# Shaping a nanobody against a DUF4160 protein

A phenylalanine sits in a loop just beyond a strand bearing two tyrosines. It marks our site on the target, a DUF4160 domain-containing protein from Cyanobacteriota.

Target sequence: MVKVAAFSVAGLTLSFRSRDHPPPHFHVHKLGWWEIRVFIDATVAENKLSYAYKFPKSLPRNFRGLTSDEERLLLIRVLEYREILLAEWMQKVCPSEDVQ

The binder, a nanobody, starts as: QVQLVESGGGLVQAGGSLRLSCAASGRTDSLIAMGWFRQAQGKEREFVATILTFDGKTYYTNSVKGRFTISRDDATNTVYLQMNSLKPEDTAIYYCAAGDEFYSNAYDLEGNYDYWGQGTQVTVSS

Backbone model:
Amino acid sequence: MVKVAAFSVAGLTLSFRSRDHPPPHFHVHKLGWWEIRVFIDATVAENKLSYAYKFPKSLPRNFRGLTSDEERLLLIRVLEYREILLAEWMQKVCPSEDVQ
Amino acid sequence: QVQLVESGGGLVQAGGSLRLSCAASGRTDSLIAMGWFRQAQGKEREFVATILTFDGKTYYTNSVKGRFTISRDDATNTVYLQMNSLKPEDTAIYYCAAGDEFYSNAYDLEGNYDYWGQGTQVTVSS
């Protein structure tokens, strides 16, 4: 996992996986609560946060979902930093040696 | 492996009510969304409602808002669809569906649900 450099949010961990699949996305962890994948291009296209929950084998007992405030903040940040996020994804997730 | 069994379908007069049940069994620990789709004779299957298992947030198609209520019992892994003010256009086979992923912009697409019940017929007479 490689930290997202484009922006940070207090209480959340933002990262790219070094090997991952399109479409371009990053992971957001709220420690002890949830993990989501945020889809960069779909978020911009919809003008609404596009995300999927990512769970382990079973749901944690204390699991709580994304709040409306967290959703809005992440939306605003993805819209603002779209180009930087896409550049980071291309550099950190799809290295040139994967292209044959 | 998840098995879904629907019940509660039947014949009812317009304006009446029915409550559908869907019991989930098997490896249900990873289920994130449970919901209902319906298919009228000669039409494509369409989204009705879904509920998230972890926080109870609900989503409805517009034509059923205010009339249908989806709910879930955590203890029994059972999802219910309370259907009030039924109309003849609500006549369809109702399918329970469940998935282990949830997509915020695609919860109404049947392809995002991995498990399906056999369906239960609901017929609303005029």
């Amino acid at each position: 996992m490689v930290k997202v450099a484009a922006f940070s949010v207090a209480g959340l961990t933002l990262s790219f996986r070094s090997r991952d699949h399109p479409p371009p996305h990053f992971h957001v962890h709220k420690l002890g609560w949830w993990e989501i994948r945020v889809f960069i291009d779909a978020t911009v296209a919809e003008n609404k946060l596009s995300y999927a929950y990512k769970f382990p084998k079973s749901l944690p007992r204390n699991f709580r979902g994304l709040t409306s405030d967290e959703e809005r903040l992440l939306l605003i940040r993805v819209l603002e930093y779209r180009e930087i996020l896409l550049a980071e994804w291309m550099q950190k997730v799809c290295p040139s040696e994967d292209v044959q | 492996q998840v098995q879904l069994v629907e019940s509660g379908g039947g014949l009812v007069q317009a304006g009446g009510s029915l409550r559908l049940s869907c019991a989930a069994s098997g490896r249900t620990d990873s289920l994130i969304a449970m919901g209902w789709f319906r298919q009228a004779q000669g039409k494509e299957r369409e989204f009705v409602a879904t509920i998230l298992t972890f926080d109870g947030k609900t989503y409805y198609t517009n034509s059923v808002k205010g009339r249908f209520t989806i709910s879930r019992d955590d203890a029994t892994n059972t999802v219910y669809l309370q259907m009030n003010s039924l109309k003849p256009e609500d006549t369809a086979i109702y399918y329970c569906a469940a998935g282990d992923e949830f997509y915020s912009n695609a919860y109404d697409l049947e392809g995002n649900y991995d498990y399906w019940g056999q369906g239960t017929q609901v017929t609303v007479s005029s």

All structures and outcomes here are model predictions, so experiments might show something different. Numbering runs sequentially along each chain, without an antibody scheme. Every replacement lies in one of the nanobody's binding loops (CDR1, CDR2 or CDR3), and each mutant is built on and compared with the best so far, the working design.

## S30E, F54S and S104E

Ser30 in CDR1 grazes target Lys57, while Phe54 in CDR2 rests against target Tyr53, Leu59, Phe63 and Gly65. Ser104 in CDR3 hydrogen-bonds to the backbone of target Leu49 and Tyr51. How would you rate these replacements?

Harmful, most likely. The mutant cannot be placed reliably on the target. Losing an aromatic ring or crowding the strand with glutamate could each be responsible.

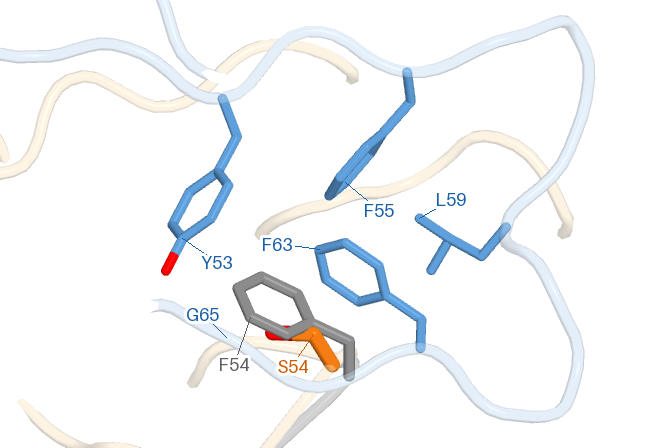
F54S overlaid on the earlier pose near target Tyr53, Leu59 and Phe63, with the old side chain gray, the new one orange and target residues blue. In every panel, a dashed line is a polar contact in that particular model; the description keeps to bonds found in a majority of the models.

## Y103S

Tyr103 in CDR3 lies against target Phe39 and Ala52. If we introduce serine, does binding go down?

No, predicted binding goes up, and Y103S enters the working design. Ser103 touches only Ala52, so contacts alone do not explain the gain. Perhaps a small residue lets the loop settle more easily.

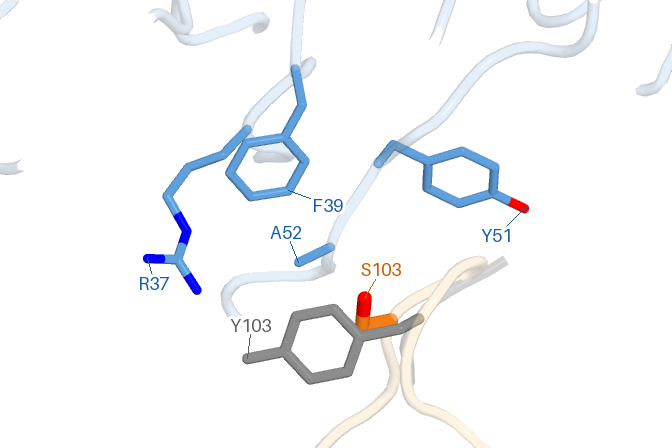
Y103S beside target Phe39 and Ala52.

## F102L, S103Y and N105I

In CDR3, Phe102 leans on target Tyr51 and Tyr53 and pairs with the latter's backbone. Ser103 touches target Ala52, and Asn105 hydrogen-bonds to target Ser50. Does this mutant gain or lose affinity?

It is predicted to lose a great deal, and its position is uncertain. Returning to Tyr103 probably contributes, as may losing a ring and a polar contact.

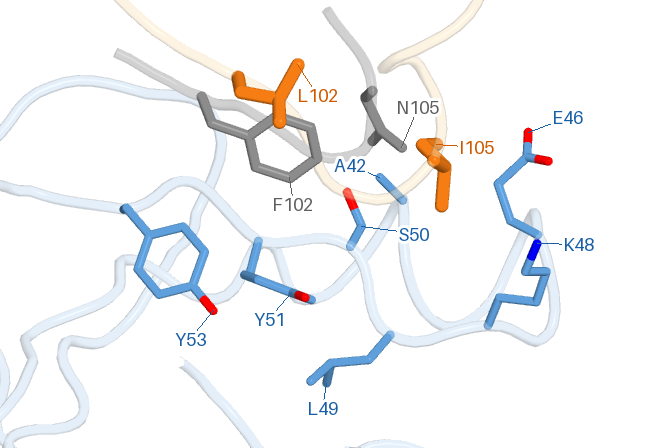
F102L and N105I near target Ser50, Tyr51 and Tyr53.

## I32L

Ile32 in CDR1 presses against target Phe55, the loop phenylalanine. With leucine here, would the binder hold on more firmly?

No, far less firmly in the prediction, with no dependable docking. These side chains are isomers, so shape is the likely cause: leucine branches farther from the backbone.

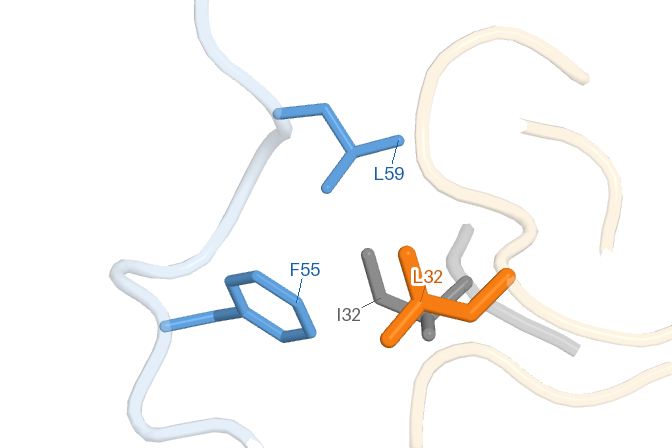
I32L beside target Phe55 and Leu59.

## D100E and N105F

Asp100 in CDR3 brushes target Phe55, and Asn105 hydrogen-bonds to target Ser50. Which way does affinity move?

Upward, as computed, and both replacements are kept. Glu100 remains marginal, while Phe105 nestles against target Phe39, Tyr51 and Ala52. Covering that hydrophobic patch plausibly helps, though this mutant cannot separate the two changes.

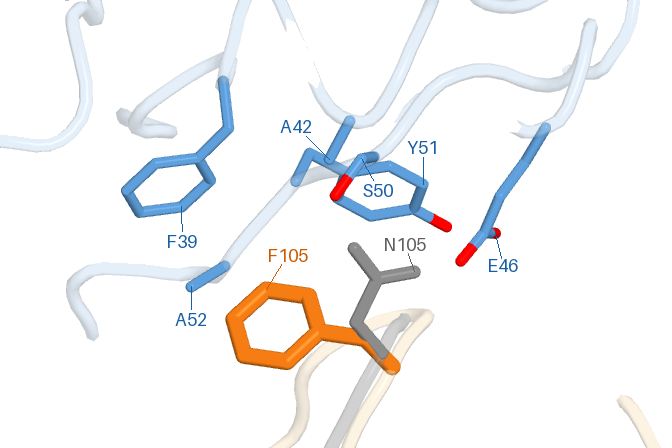
N105F among target Phe39, Ser50, Tyr51 and Ala52.

## D55N

Asp55 in CDR2 has no lasting contact with the target. How would you rate its uncharged counterpart, asparagine?

Neutral, most likely, so Asp55 stays. Asn55 touches target Arg64 and hydrogen-bonds to its backbone, but that may merely compensate for lost bonds to water.

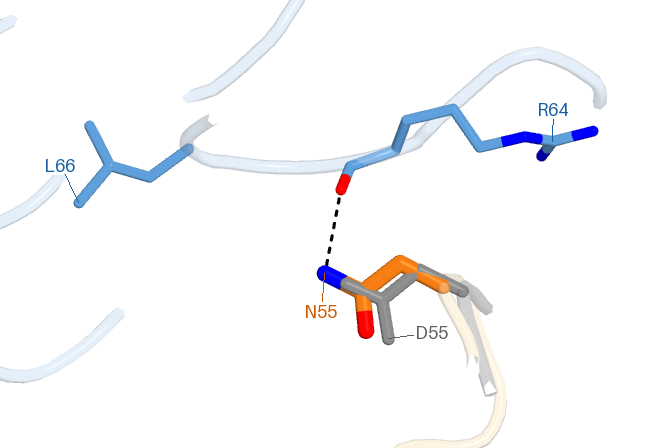
D55N near target Arg64 and Leu66.

## S103Y, S104V and F105G

Ser103 touches target Ala52, Ser104 bonds to the target's backbone, and Phe105 covers the hydrophobic patch. If we replace all three, does binding go down?

Yes, predicted binding drops sharply, and no clear arrangement emerges. Valine lacks serine's hydroxyl and glycine cannot cover the patch, so several losses may add up.

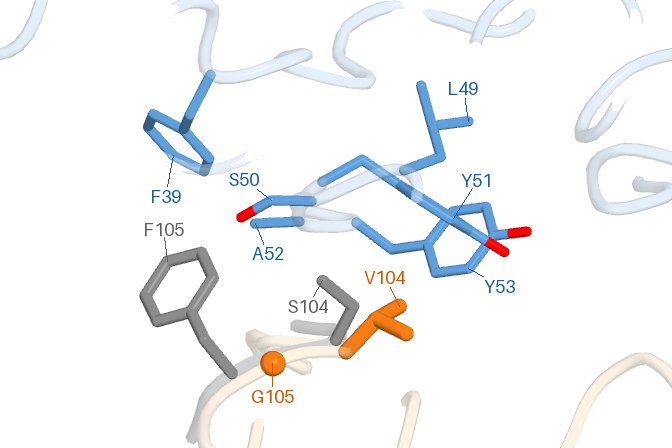
S104V and F105G near target Phe39, Leu49 and Tyr51.

## F105R

Phe105 sits against target Phe39, Tyr51 and Ala52. Does an arginine mutant gain or lose affinity?

It loses heavily in the model. Arg105 meets target Ala42 and Ser50 instead. This lone replacement suggests that the patch suits an aromatic ring much better than a flexible, charged chain.

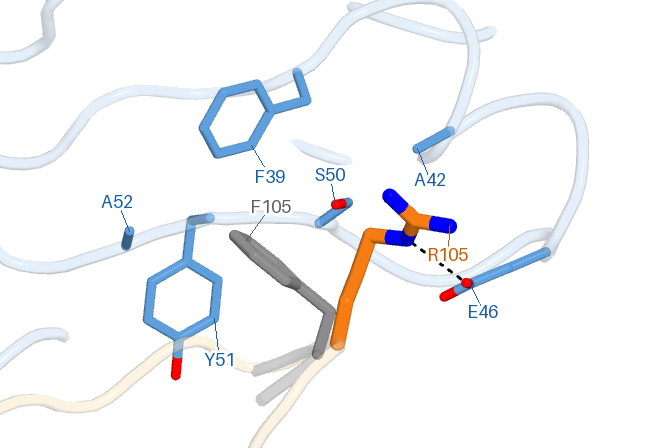
F105R among target Phe39, Ala42, Ser50 and Tyr51.

## S103Y and F105N

Ser103 and Phe105 both touch target Ala52, with the ring also reaching target Phe39 and Tyr51. Would their original residues hold on more firmly?

No, the predicted hold is weaker. Tyr103 regains Phe39 and hydrogen-bonds to target Arg37, while Asn105 bonds to target Glu46 and Ser50. These polar links apparently cannot match serine and phenylalanine together.

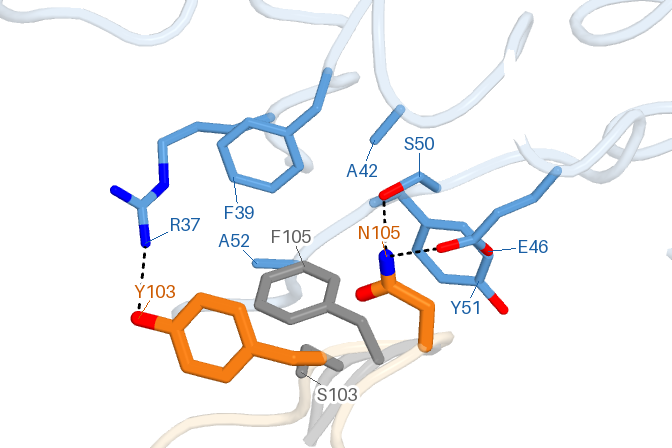
F105N and S103Y near target Arg37, Phe39, Glu46 and Ser50.

## I32L and F105N

Ile32 now contacts target Phe55 and Leu59, while Phe105 occupies the patch around target Phe39. Where does affinity move?

Steeply downward, by prediction, with no reliable placement. Leucine was already damaging alone, and removing the ring may compound that.

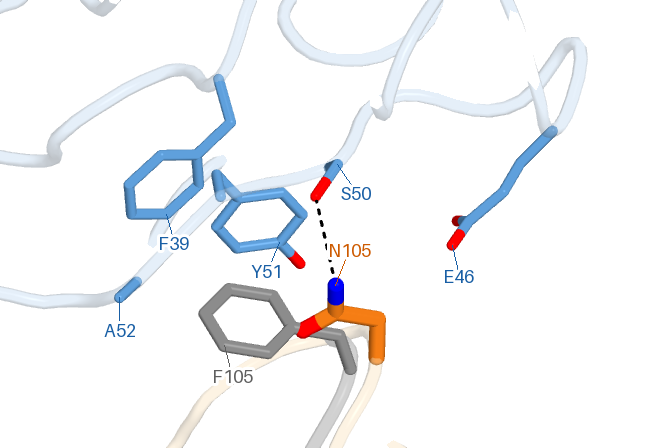
F105N beside target Phe39, Glu46 and Tyr51.

## F54K and S104Q

Phe54 lies among target Tyr53, Phe55, Leu59, Phe63 and Gly65, and Ser104 bonds to target Leu49 and Tyr51. How would you rate this pair?

Very harmful, most likely, with the complex left unresolved. Lysine would bring charge into a largely nonpolar hollow, and glutamine may be too long to reproduce serine's bonds.

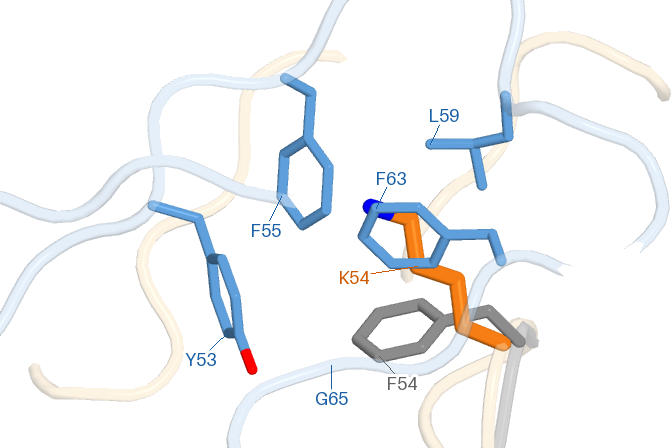
F54K overlaid on the earlier pose among target Tyr53, Phe55 and Phe63.

## I32V, F54L and F102L

Ile32 and Phe54 share target Phe55 and Leu59, while Phe102 meets target Tyr51 and Tyr53. If all three shrink, does binding go down?

Yes, computed binding falls a long way, and no trustworthy pose appears. Staying hydrophobic seems insufficient, although we cannot blame any one replacement.

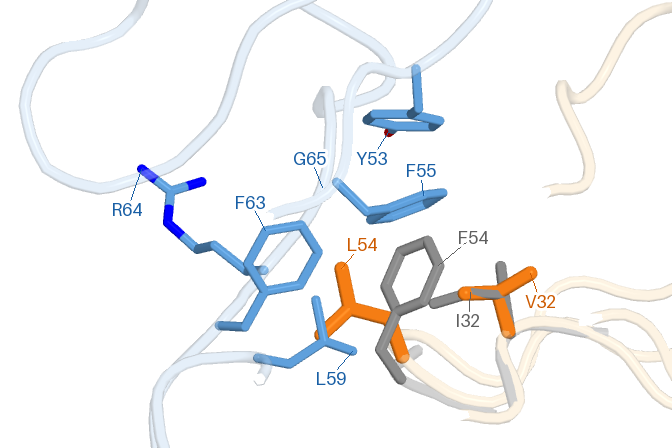
F54L and I32V overlaid on the earlier pose near target Tyr53, Phe55 and Leu59.

## F54W, K57N and F102M

Phe54 and Phe102 both touch target Tyr53, and the binder's Lys57, in CDR2, forms a salt bridge with target Glu71. Is affinity gained or lost?

Much is lost in the prediction, and the docking is uncertain. Tryptophan may be too bulky, asparagine carries no charge, and methionine offers no ring.

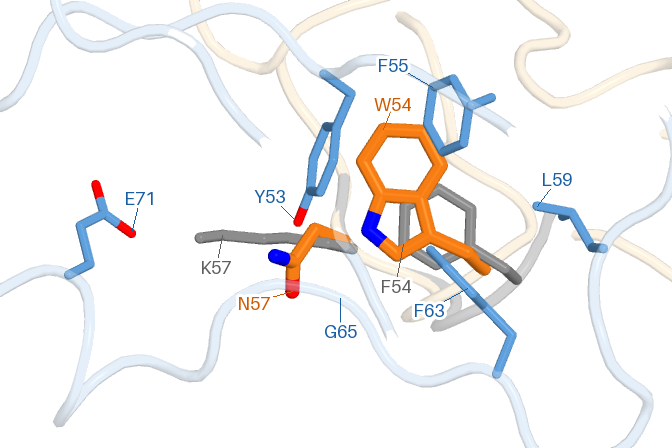
F54W and K57N overlaid on the earlier pose near target Tyr53, Phe63 and Glu71.

## E101D, S103M and S104G

Glu101 in CDR3 skims target Phe55, while Ser103 and Ser104 lie along the target strand. Would this mutant hold on more firmly?

No, it is expected to hold far less firmly, and it finds no convincing position. Methionine might crowd the strand, while glycine removes a hydroxyl and may loosen the loop.

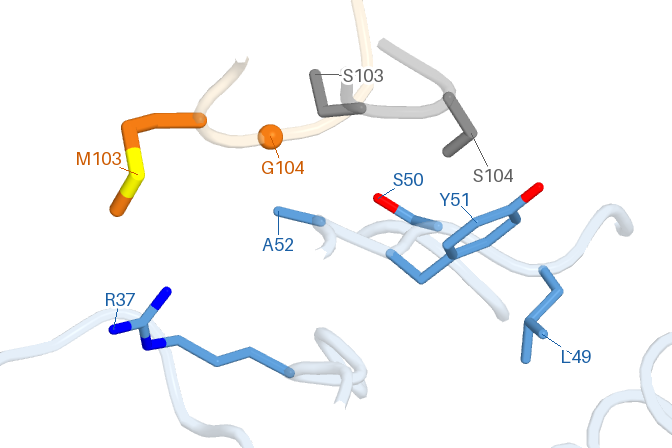
S103M and S104G overlaid on the earlier pose beside target Leu49, Tyr51 and Ala52.

## D29S and S104P

Asp29 in CDR1 has no consistent partner, while Ser104 pairs backbone to backbone with target Tyr51. Which direction does affinity take?

Far downward, as modelled, with no secure placement. Proline is the likelier culprit, since it restricts the backbone and has no amide hydrogen to donate.

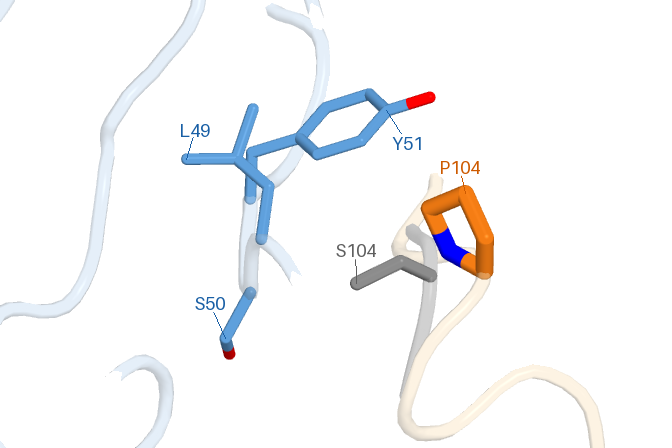
S104P beside target Leu49, Ser50 and Tyr51.

## I32V, E100D and E101T

Ile32 rests on target Phe55 and Leu59, while Glu100 and Glu101 only graze that phenylalanine. How would you rate these replacements?

Beneficial, most likely, and all three are carried forward. The contacts are essentially unchanged and leave the gain unexplained. Valine does retain isoleucine's branching next to the backbone, which may preserve the fit.

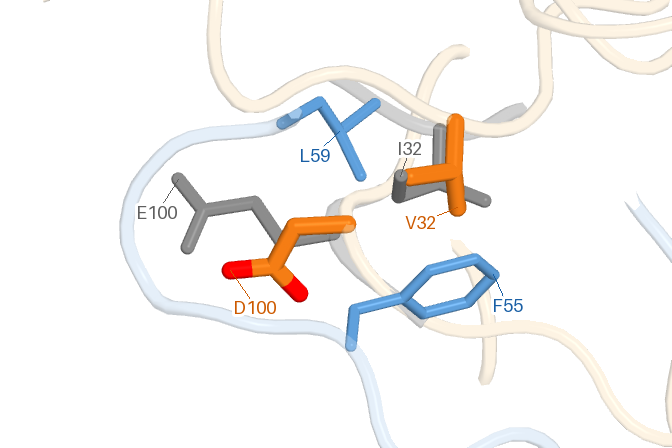
I32V and E100D near target Phe55 and Leu59.

## V32H, D55N and A106G

Val32 meets target Phe55 and Leu59, Asp55 now brushes target Tyr53 and Leu66, and Ala106 in CDR3 has no regular partner. Does binding go down?

Yes, predicted binding drops greatly. His32 keeps valine's partners, Asn55 again bonds to target Arg64, and Gly106 stays unengaged. Elsewhere, binder Lys57 loses its hydrogen bond to target Leu66, and Phe105 loses target Ala52, suggesting a wider shift in fit.

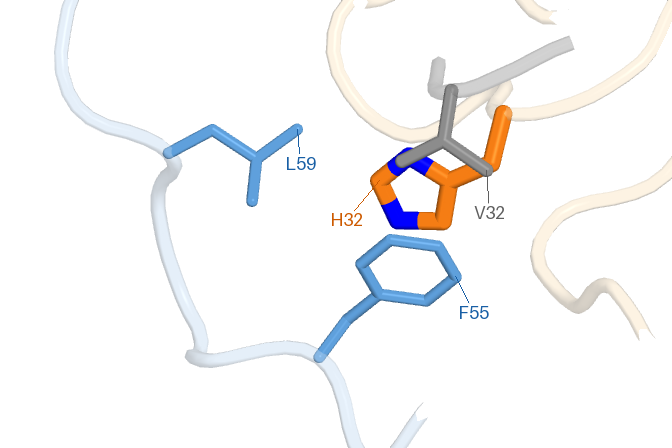
V32H beside target Phe55 and Leu59.

## F54V

Phe54 is cradled by target Tyr53, Phe55, Phe63 and Gly65. Does a valine mutant gain or lose affinity?

It loses much of its predicted affinity and cannot be placed with confidence. Valine is hydrophobic but probably too short to reach those surrounding rings.

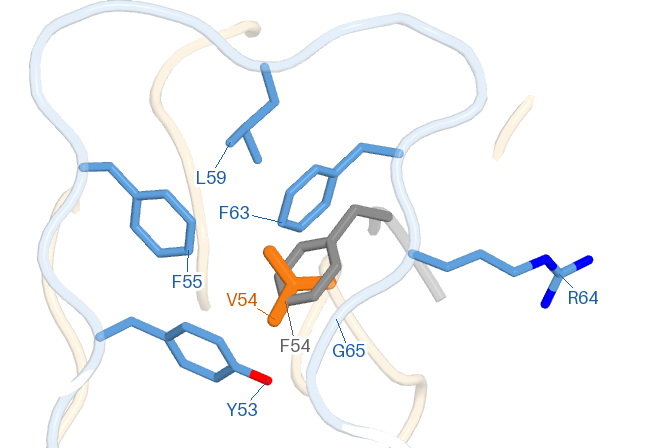
F54V among target Tyr53, Phe55, Phe63 and Gly65.

## K57F

The binder's Lys57 pairs with target Glu71 and hydrogen-bonds to the backbone of target Leu66. Which way does phenylalanine move affinity?

Strongly downward in the model, leaving no well-defined complex. The likely reason is that its ring can supply neither polar interaction.

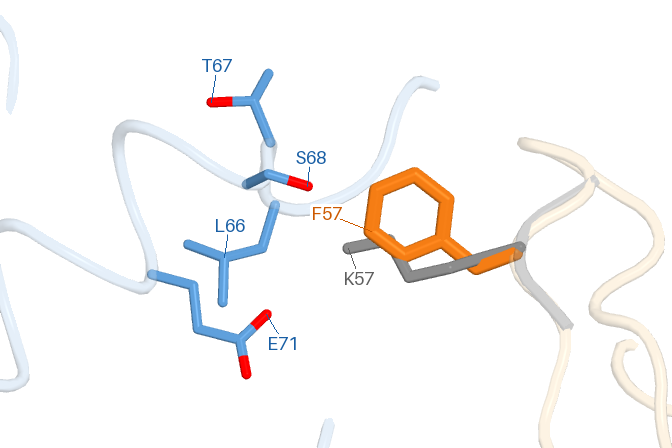
K57F overlaid on the earlier pose near target Leu66 and Glu71.

## What the target asks of a binder

The best design overall carries I32V, E101T, Y103S and N105F, with position 100 back at aspartate. It is predicted to bind far better than the starting nanobody, with a confidently modelled interface.

Final sequence: QVQLVESGGGLVQAGGSLRLSCAASGRTDSLVAMGWFRQAQGKEREFVATILTFDGKTYYTNSVKGRFTISRDDATNTVYLQMNSLKPEDTAIYYCAAGDTFSSFAYDLEGNYDYWGQGTQVTVSS

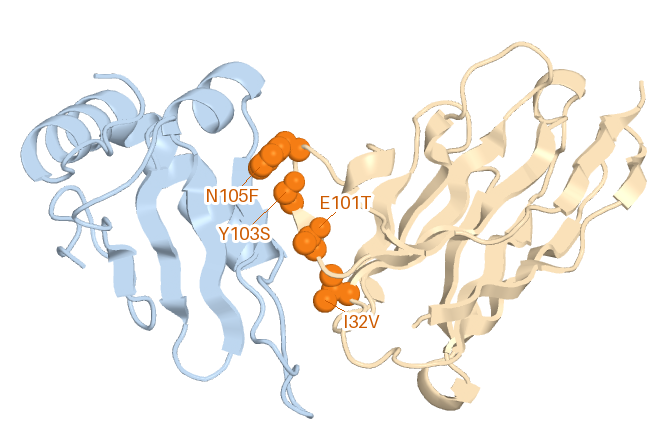
The final complex, with the target pale blue, the binder pale orange and side chains that differ from the start as orange spheres.

The predictions favor a CDR3 that pairs with the target strand through the backbones of Phe102 and Ser104. They prefer small serines at 103 and 104, flanked by rings: Phe102 against target Tyr51, Tyr53 and Phe55, and Phe105 against target Phe39, Tyr51 and Ala52. The preferences at 102 and 104 are less certain, because neither position was changed alone.

In the other loops, they favor valine or isoleucine at 32 beside target Phe55 and Leu59, phenylalanine at 54 in the aromatic hollow, and lysine at 57 facing target Glu71. They argue against leucine at 32, a small side chain at 54, losing the charge at 57, tyrosine at 103 and arginine at 105. Extra hydrogen bonds do not by themselves promise better predicted binding, especially when they come at the cost of aromatic packing.